# Side-chain swaps in a nanobody against a YHS domain protein

A cysteine, set in a β-strand of otherwise aliphatic residues and flanked by helices, marks this site on the target, a protein annotated as containing a YHS domain. The binder was a nanobody (VHH). All structures and binding outcomes described here came from a structure prediction model, not from measurement.

Target sequence: MSGTTGQRDRQMPGMTIGVMGSAGGDITAEVREQAYRLGEEIARRGLVLLTGACPGIPQESVKGASAHGGLVVGISPALDFAEHVQRYHSPTRGYNAIVYTGSGLMGREIENIRSSDAVVFISGRVGTLGEFAIAYDEGNIIGLLRGSGGITDHLPEIIQKLAKRTRAIVCIDDDPIGLLDQLEKVYRERERPQQLKLLTQHNPDGVEEGNGGQADAVQGQPA

Starting nanobody: EVQLVESGGGLVQPGGSLRLSCAASGRSLIGDTLAWYRQAPGKGRELVAGINLQGSTKYADSVKGRFTISRDNAKNTLYLQMNSLRPEDTAVYYCAATNILIIDLEYLEEDLLDYWGQGTLVTVSS

The predicted pose of the binder on its target:
């Protein structure tokens, strides 16, 4: 089981877990509890919780993470706080920060997914299916909480019928703790080494622009 | 938890054939990424073949055209048909599984496989 790193000077962001799922509808108490326990465990492991800043399943995970002092970031479709609360009626409770994208409900899903090292799907409807399609095509580490209902329980069958190859790796478990174990294992074995290799020529403070011109970039830093 | 039990190993002459079976119990392997690995004496364990949920397969270069991985979901069983066997195929063959879906088997790595059988010995005597 992974925990908070022992290094005090973090040179890169912690592993970030995006949580996707129904923003409402017929979410059972059991599924809400599973989302809560996932958020709780993300916090206990010192990982970052990322959501679309929407009610329902994502907010249940925020409740769990917040109750355990977790680092919780929301990616809002709104331009600012006023639009977030007044137009979208979106949650504010439990977040350490909310990023106001202005991209709208569907538009911010790309920022959400690309900002996550792994994305977890719980229950959900057509919006969740769209998020899955983006994550699959982008080659993300994907977690499916089996038994959570909704579109998530149908995704393994959909994957079986797809012909398109992808870098994506899909972890499936009916236990949120076991699911997180698998996601961290895949991240540690596949993605973390690649990230560390990229950092060998990276300045963690960035490269400042020089006087009268553009500062020279560190060679080998990919775009 | 799943338990994997290999069978079908034994002594065979070069050029011969064997079919290995891996029976699973405890849960269905539908959806799993499945693989055969082998370990020759004094060597590391290496991938022989893999198969995913979509039916895509991957083979080690040394066995391409001679070995075929398949599965029977109704019997919860993974197979390895080994034809044109060579002395260098002598090894303990292991069945392995994970409930992680690896869509492109180019990314299949030994450390991602959580469940392993005890192995079955294949000896190809010259």
């Amino acid at each position: 089981m992974s925990g908070t790193t022992g290094q005090r000077d973090r040179q890169m962001p912690g592993m970030t877990i995006g949580v996707m799922g129904s923003a409402g509808g017929d979410i059972t108490a059991e599924v809400r509890e599973q989302a809560y326990r996932l958020g709780e465990e993300i916090a206990r492991r010192g990982l970052v919780l990322l959501t679309g800043a929407c009610p329902g399943i994502p907010q249940e995970s925020v409740k769990g993470a917040s109750a355990h002092g977790g680092l919780v970031v929301g990616i809002s479709p709104a331009l600012d706080f006023a639009e977030h609360v007044q137009r979208y009626h979106s949650p504010t409770r439990g977040y350490n920060a909310i990023v106001y994208t202005g991209s709208g409900l569907m538009g911010r899903e790309i920022e959400n997914i690309r900002s996550s090292d792994a994305v977890v799907f719980i229950s959900g409807r057509v919006g969740t299916l769209g998020e899955f399609a983006i994550a699959y095509d982008e080659g993300n580490i994907i977690g499916l909480l089996r038994g959570s209902g909704g579109i998530t329980d149908h995704l393994p069958e959909i994957i079986q019928k797809l012909a398109k190859r992808t870098r994506a790796i899909v972890c499936i478990d009916d236990d949120p703790i076991g699911l997180l174990d698998q996601l961290e294992k895949v991240y540690r074995e596949r993605e973390r080494p690649q990230q560390l290799k990229l950092l060998t020529q990276h300045n963690p403070d960035g490269v400042e622009e020089g006087n009268g011109g553009q500062a020279d970039a560190v060679q080998g830093q990919p775009a | 938890e799943v338990q994997l039990v290999e069978s079908g190993g034994g002594l065979v002459q070069p050029g011969g054939s064997l079919r290995l079976s891996c029976a699973a119990s405890g849960r269905s392997l539908i959806g799993d990424t499945l693989a055969w690995y082998r370990q020759a004496p004094g060597k590391g364990r290496e991938l022989v073949a893999g198969i995913n949920l979509q039916g895509s397969t991957k083979y080690a270069d040394s066995v391409k055209g001679r070995f075929t991985i398949s599965r029977d979901n109704a019997k919860n069983t993974l197979y390895l048909q080994m034809n044109s066997l060579r002395p260098e195929d002598t090894a303990v063959y292991y069945c392995a599984a994970t409930n992680i879906l690896i869509i492109d088997l180019e990314y299949l790595e030994e450390d991602l496989l959580d469940y392993w059988g005890q192995g079955t010995l294949v000896t190809v005597s010259s």

Numbering is sequential along each chain and follows no antibody scheme. Each variant was compared with the parent sequence, meaning the best design at that point.

## N99H

The CDR3 swap N99H was predicted to be neutral and was not kept. Asparagine had hydrogen-bonded to the backbone of target I172, whereas histidine rested against target Q182, suggesting that the bond was replaceable.

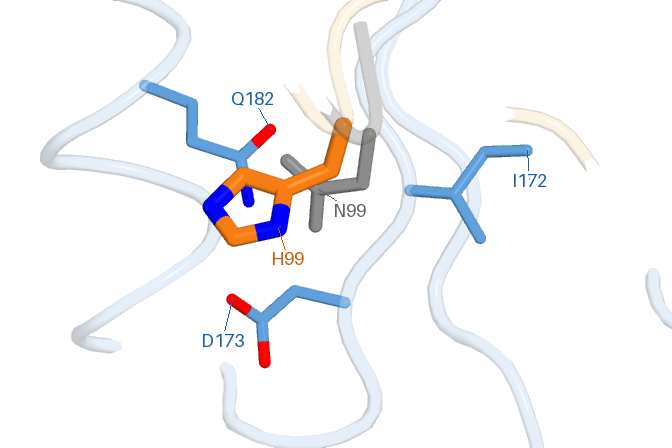
N99H beside target I172, D173 and Q182, with the old side chain gray, the new one orange and target residues blue. Only one of the repeated predictions is pictured each time, with dashes for its possible hydrogen bonds; some don't hold up in repeat predictions, and the text doesn't count them.

## L101D and Y107F

Predicted affinity fell sharply with L101D and Y107F, and both were discarded. Binder L101 had contacted target I159, V170 and I172 while pairing with the V170 backbone, and binder Y107 had lain against target R167. The variant could not be placed reliably. A charge in the hydrophobic patch was the likelier cause, although the swaps were not separated.

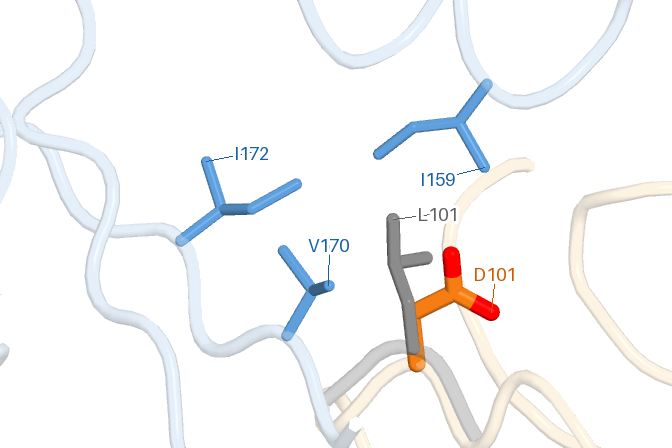
L101D with target I159, V170 and I172.

## I100V and L112D

The combination of I100V and L112D was predicted to be strongly deleterious and was dropped. In the parent sequence, I100 had covered target C171 and V186, and L112 had met target V186 and E189. No dependable binding mode emerged. Lost nonpolar surface and a new carboxylate near E189 may both have contributed.

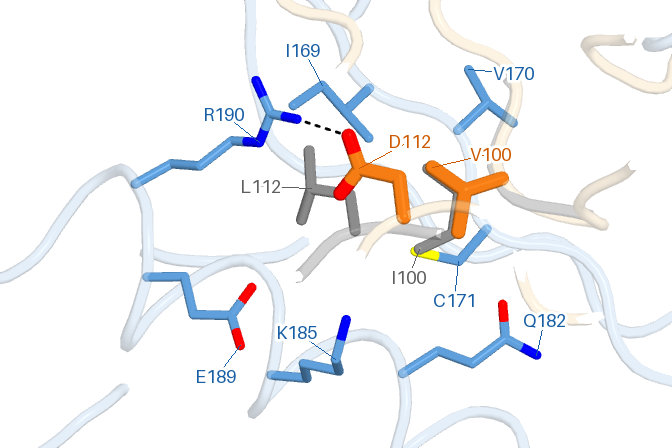
I100V and L112D amid target residues including C171, K185 and E189.

## D104S

D104S left predicted binding essentially unchanged and was not adopted. Aspartate had only grazed target R165 and T166. Serine hydrogen-bonded to the T166 backbone, and binder E106 gained a salt bridge to R165. Losses elsewhere, including the bond from binder Q54 to target Y136, may have offset these gains.

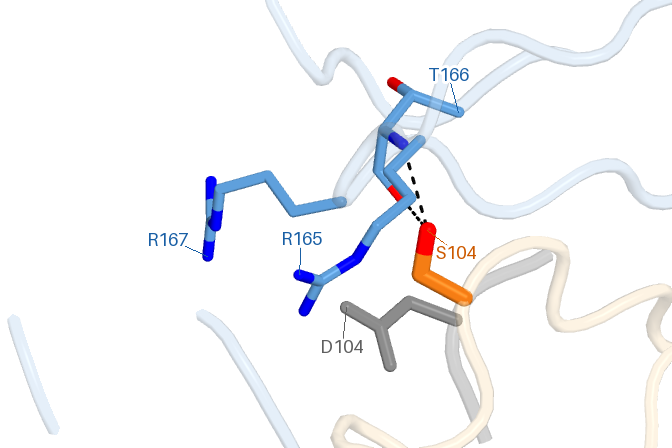
D104S next to target R165, T166 and R167.

## L101F

The L101F variant was inferior by the score and was set aside. Leucine had fitted against target I159, V170 and I172, but with phenylalanine the complex was too uncertain to interpret. A rigid ring may suit this patch poorly despite being hydrophobic.

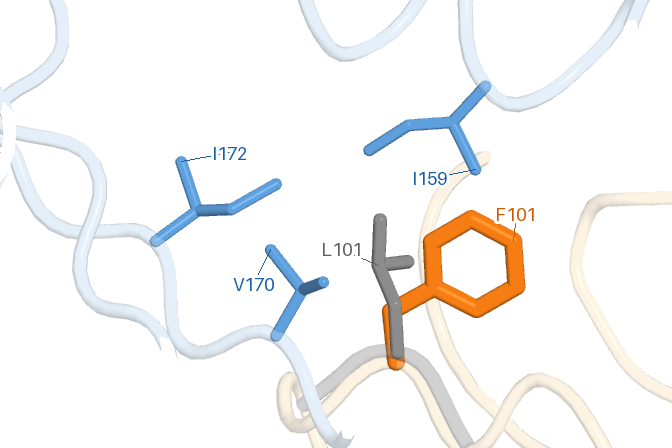
L101F facing target I159, V170 and I172.

## D111E

Predicted binding was improved by D111E, which entered the parent sequence. Both acids at this CDR3 position made a backbone hydrogen bond to target K185 and sat against the like-charged target E189. The contacts did not explain the gain.

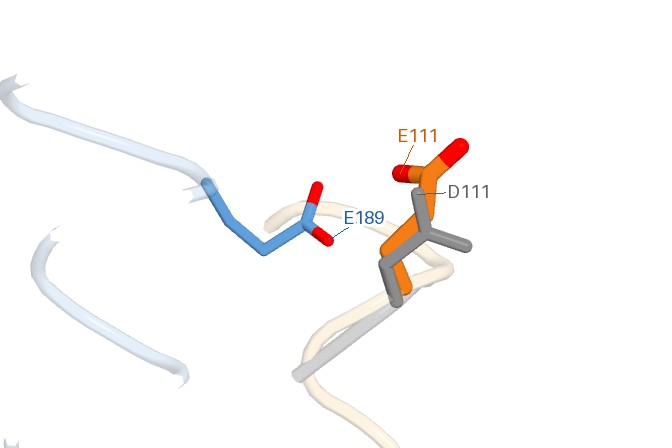
D111E alongside target E189.

## G31Y

With G31Y in CDR1, predicted affinity rose markedly, and the swap was carried forward. Glycine had made no consistent contact, whereas tyrosine lay across P156, E157 and Q160 on a target helix. The ring probably helped by covering unused surface, since proline and the methylene groups of polar side chains make good partners for aromatics.

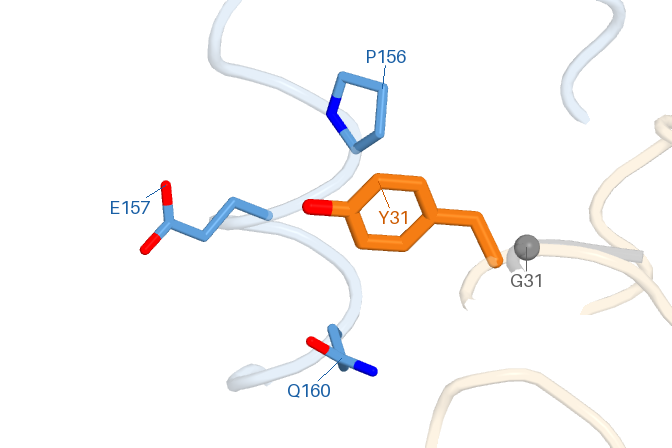
G31Y with target P156, E157 and Q160.

## Q54D and E111D

Pairing Q54D with the reversion E111D greatly reduced predicted binding, so the parent sequence stood. Q54, in CDR2, had hydrogen-bonded to target Y136 and the backbone of target I159 and L162. Aspartate, which lacks the amide's donor group, lost those bonds while gaining a salt bridge to target R165. Binder Y31 also lost contact with target E157 and Q160. Position 111 kept its contacts, but the reversion undid an earlier gain, so Q54D may not account for the whole loss.

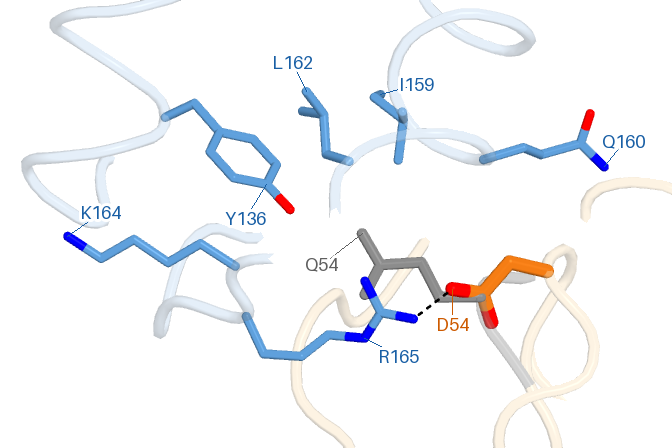
Q54D among target Y136, I159, Q160, L162 and R165.

## L101I

L101I was predicted to be beneficial and was retained. Isoleucine preserved the backbone pairing with target V170 and the packing against V170 and I172. It also reached target I159, which leucine no longer touched in this parent sequence. Branching nearer the backbone may have filled the patch better.

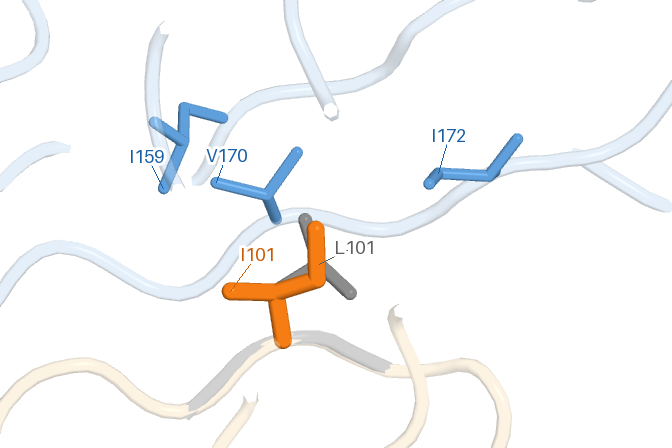
L101I against target I159, V170 and I172.

## Y31W and L53Y

Together, Y31W and L53Y lowered predicted affinity, and neither was kept. Tryptophan held on to target P156 but exchanged E157 and Q160 for I172. Tyrosine at binder position 53 kept leucine's contacts with target I159 and Q160 and added packing and a backbone hydrogen bond at P156. Binder I101 lost target I159 and I172, suggesting that the larger rings crowded it.

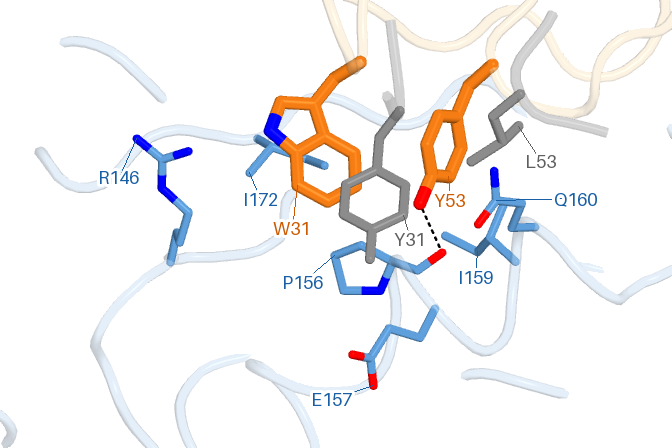
L53Y and Y31W near target P156, E157, I159, Q160 and I172.

## N99G

N99G made no appreciable difference to predicted binding, and asparagine stayed. Glycine gave up the hydrogen bond to the target I172 backbone, while binder I30 gained a backbone bond to target Q160. As with histidine, the asparagine's bond appeared dispensable.

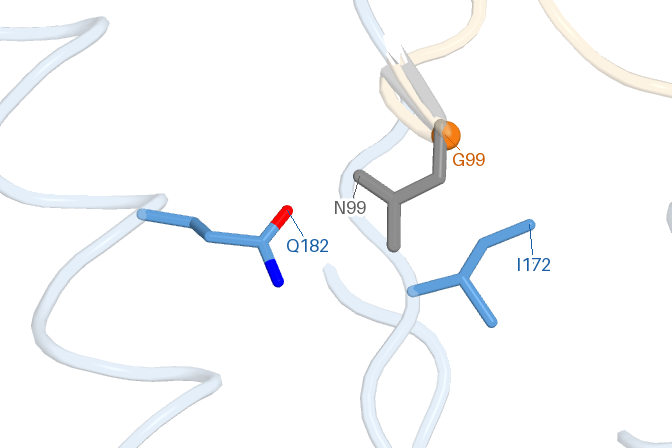
N99G beside target I172 and Q182.

## D104E and Y107T

The variant carrying D104E and Y107T was inferior by the score and was rejected. Glutamate added a salt bridge to the existing contact with target R165 and extended to T166 and R167. Threonine hydrogen-bonded to target R190 but lost tyrosine's hold on R167. Meanwhile, binder I103 lost its backbone pairing with target A168, which may have outweighed the new polar contacts.

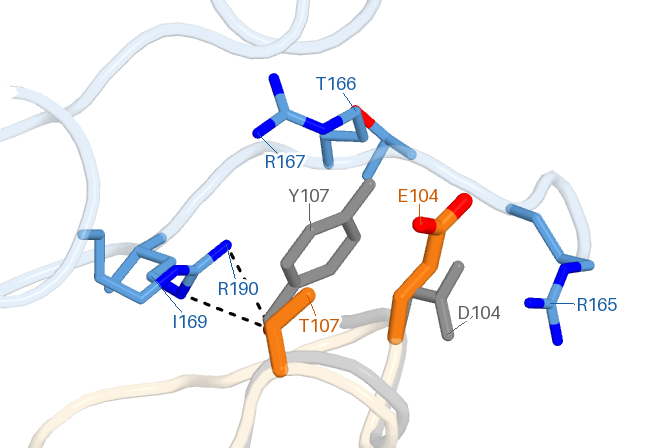
D104E and Y107T with target R165, T166, R167 and R190.

## I101Y

A steep fall in predicted affinity followed I101Y, so isoleucine remained. Tyrosine retained all of isoleucine's partners and added target P156, but binder I103 again came away from target A168. Taken with L101F, this suggested that an aromatic ring here disturbs the seating of CDR3 along the target strand.

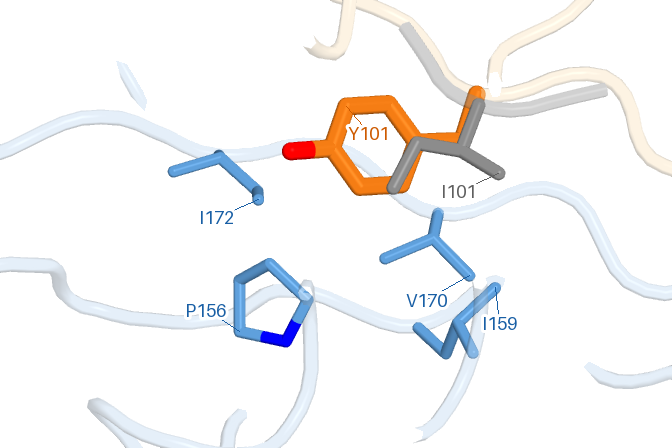
I101Y among target P156, I159, V170 and I172.

## I100E

I100E was predicted to be highly deleterious and was discarded. Glutamate touched target C171 just as isoleucine had. The penalty probably came from stripping water off a carboxylate to place it on a nonpolar surface.

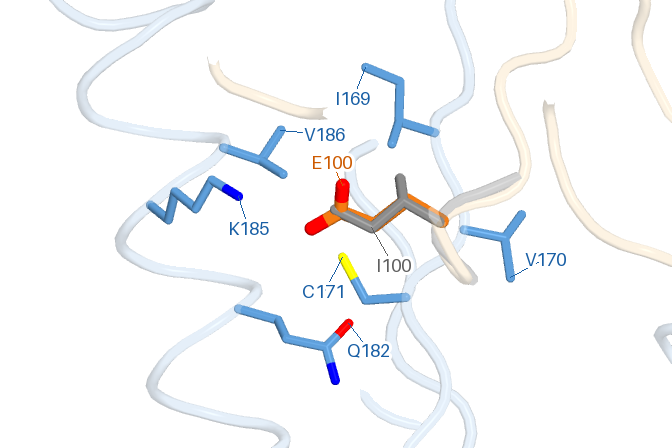
I100E with target C171 and neighbors including I169, Q182 and V186.

## Y107G

Predicted binding was about the same with Y107G, which was not taken forward. Tyrosine had hydrogen-bonded to target R167 and leaned on both R167 and R190, while glycine merely brushed R190. Contacts with these flexible arginines apparently contributed little.

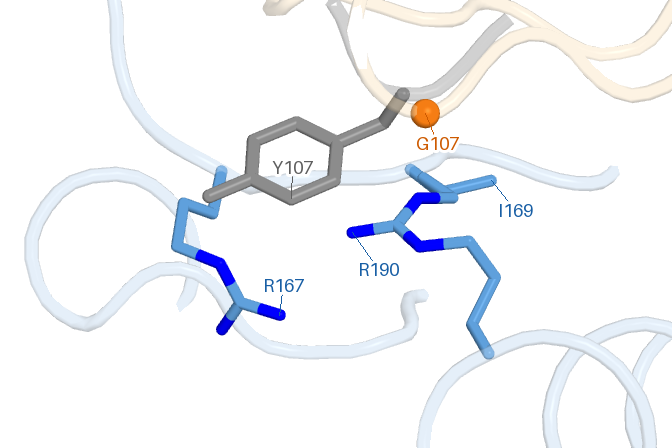
Y107G near target R167, I169 and R190.

## L53S

The CDR2 swap L53S was neutral in the prediction, and leucine was kept. Serine surrendered the packing against target I159 and scarcely reached Q160. New contacts from binder Q54 to I159 and from the binder I30 backbone to Q160 may have compensated.

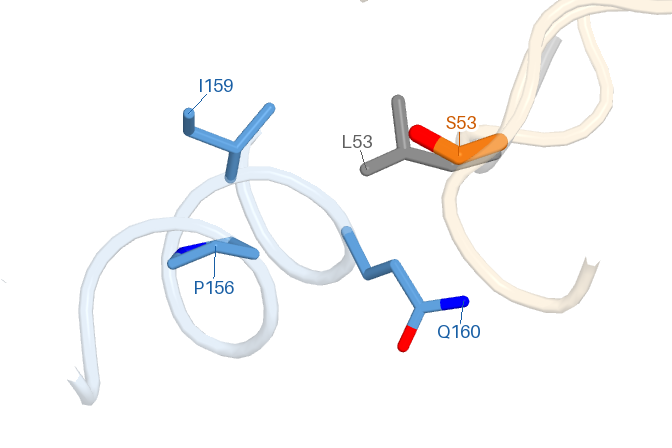
L53S beside target P156, I159 and Q160.

## I101M and E109S

The variant combining I101M and E109S was superior by the score and became the parent sequence. Methionine maintained the contacts with target V170 and I172, including the backbone pairing, and traded I159 for P156. Binder E109 had lacked a steady partner, and serine only skimmed target E189. A flexible fit at 101, less negative charge near E189, or both could explain the gain.

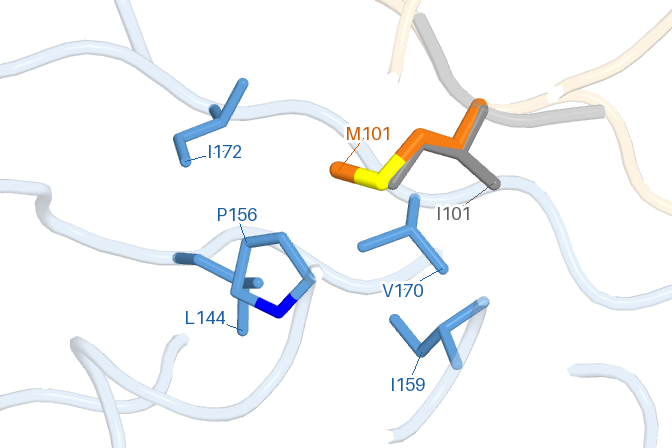
I101M with target L144, P156, I159, V170 and I172.

## G31Y, L101M, E109S and D111E combined

The best design carried these four changes from the start. Its predicted binding was greatly improved, and its interface was modelled with confidence.

Final nanobody: EVQLVESGGGLVQPGGSLRLSCAASGRSLIYDTLAWYRQAPGKGRELVAGINLQGSTKYADSVKGRFTISRDNAKNTLYLQMNSLRPEDTAVYYCAATNIMIIDLEYLSEELLDYWGQGTLVTVSS

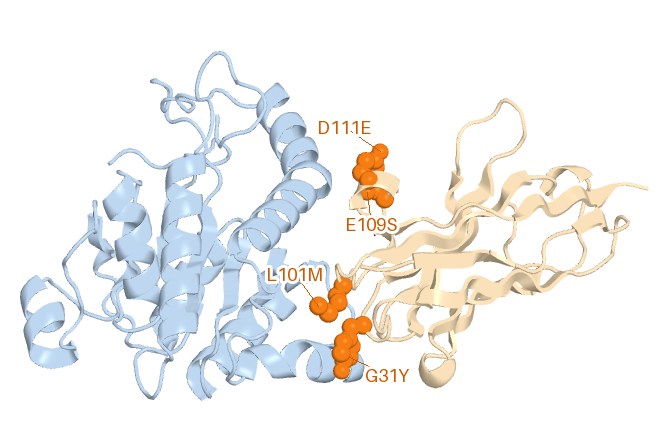
The whole final complex, with the target pale blue, the binder pale orange and side chains that differ from the start as orange spheres.

The predictions favored a CDR3 that runs along the target strand, with binder residues 101 and 103 pairing backbone to backbone with target V170 and A168. They favored a nonpolar side chain at binder position 100, over target C171, and a non-aromatic hydrophobe such as isoleucine or methionine at 101. Against the neighboring helix, tyrosine at binder position 31 gave the clearest gain, and the amide of binder Q54 appeared worth preserving. Glutamate was preferred to aspartate at 111, and leucine probably suited 112, though it was only replaced as part of a pair.

Binder positions 53, 99, 104 and 107 each tolerated a smaller residue. The predictions disfavored aromatic rings at 101, an acid at 100 and simultaneous enlargement of 31 and 53. Evidence from paired swaps also argued against acids at 54, 101 and 112, and against gaining salt bridges at the expense of hydrogen bonds to the target backbone.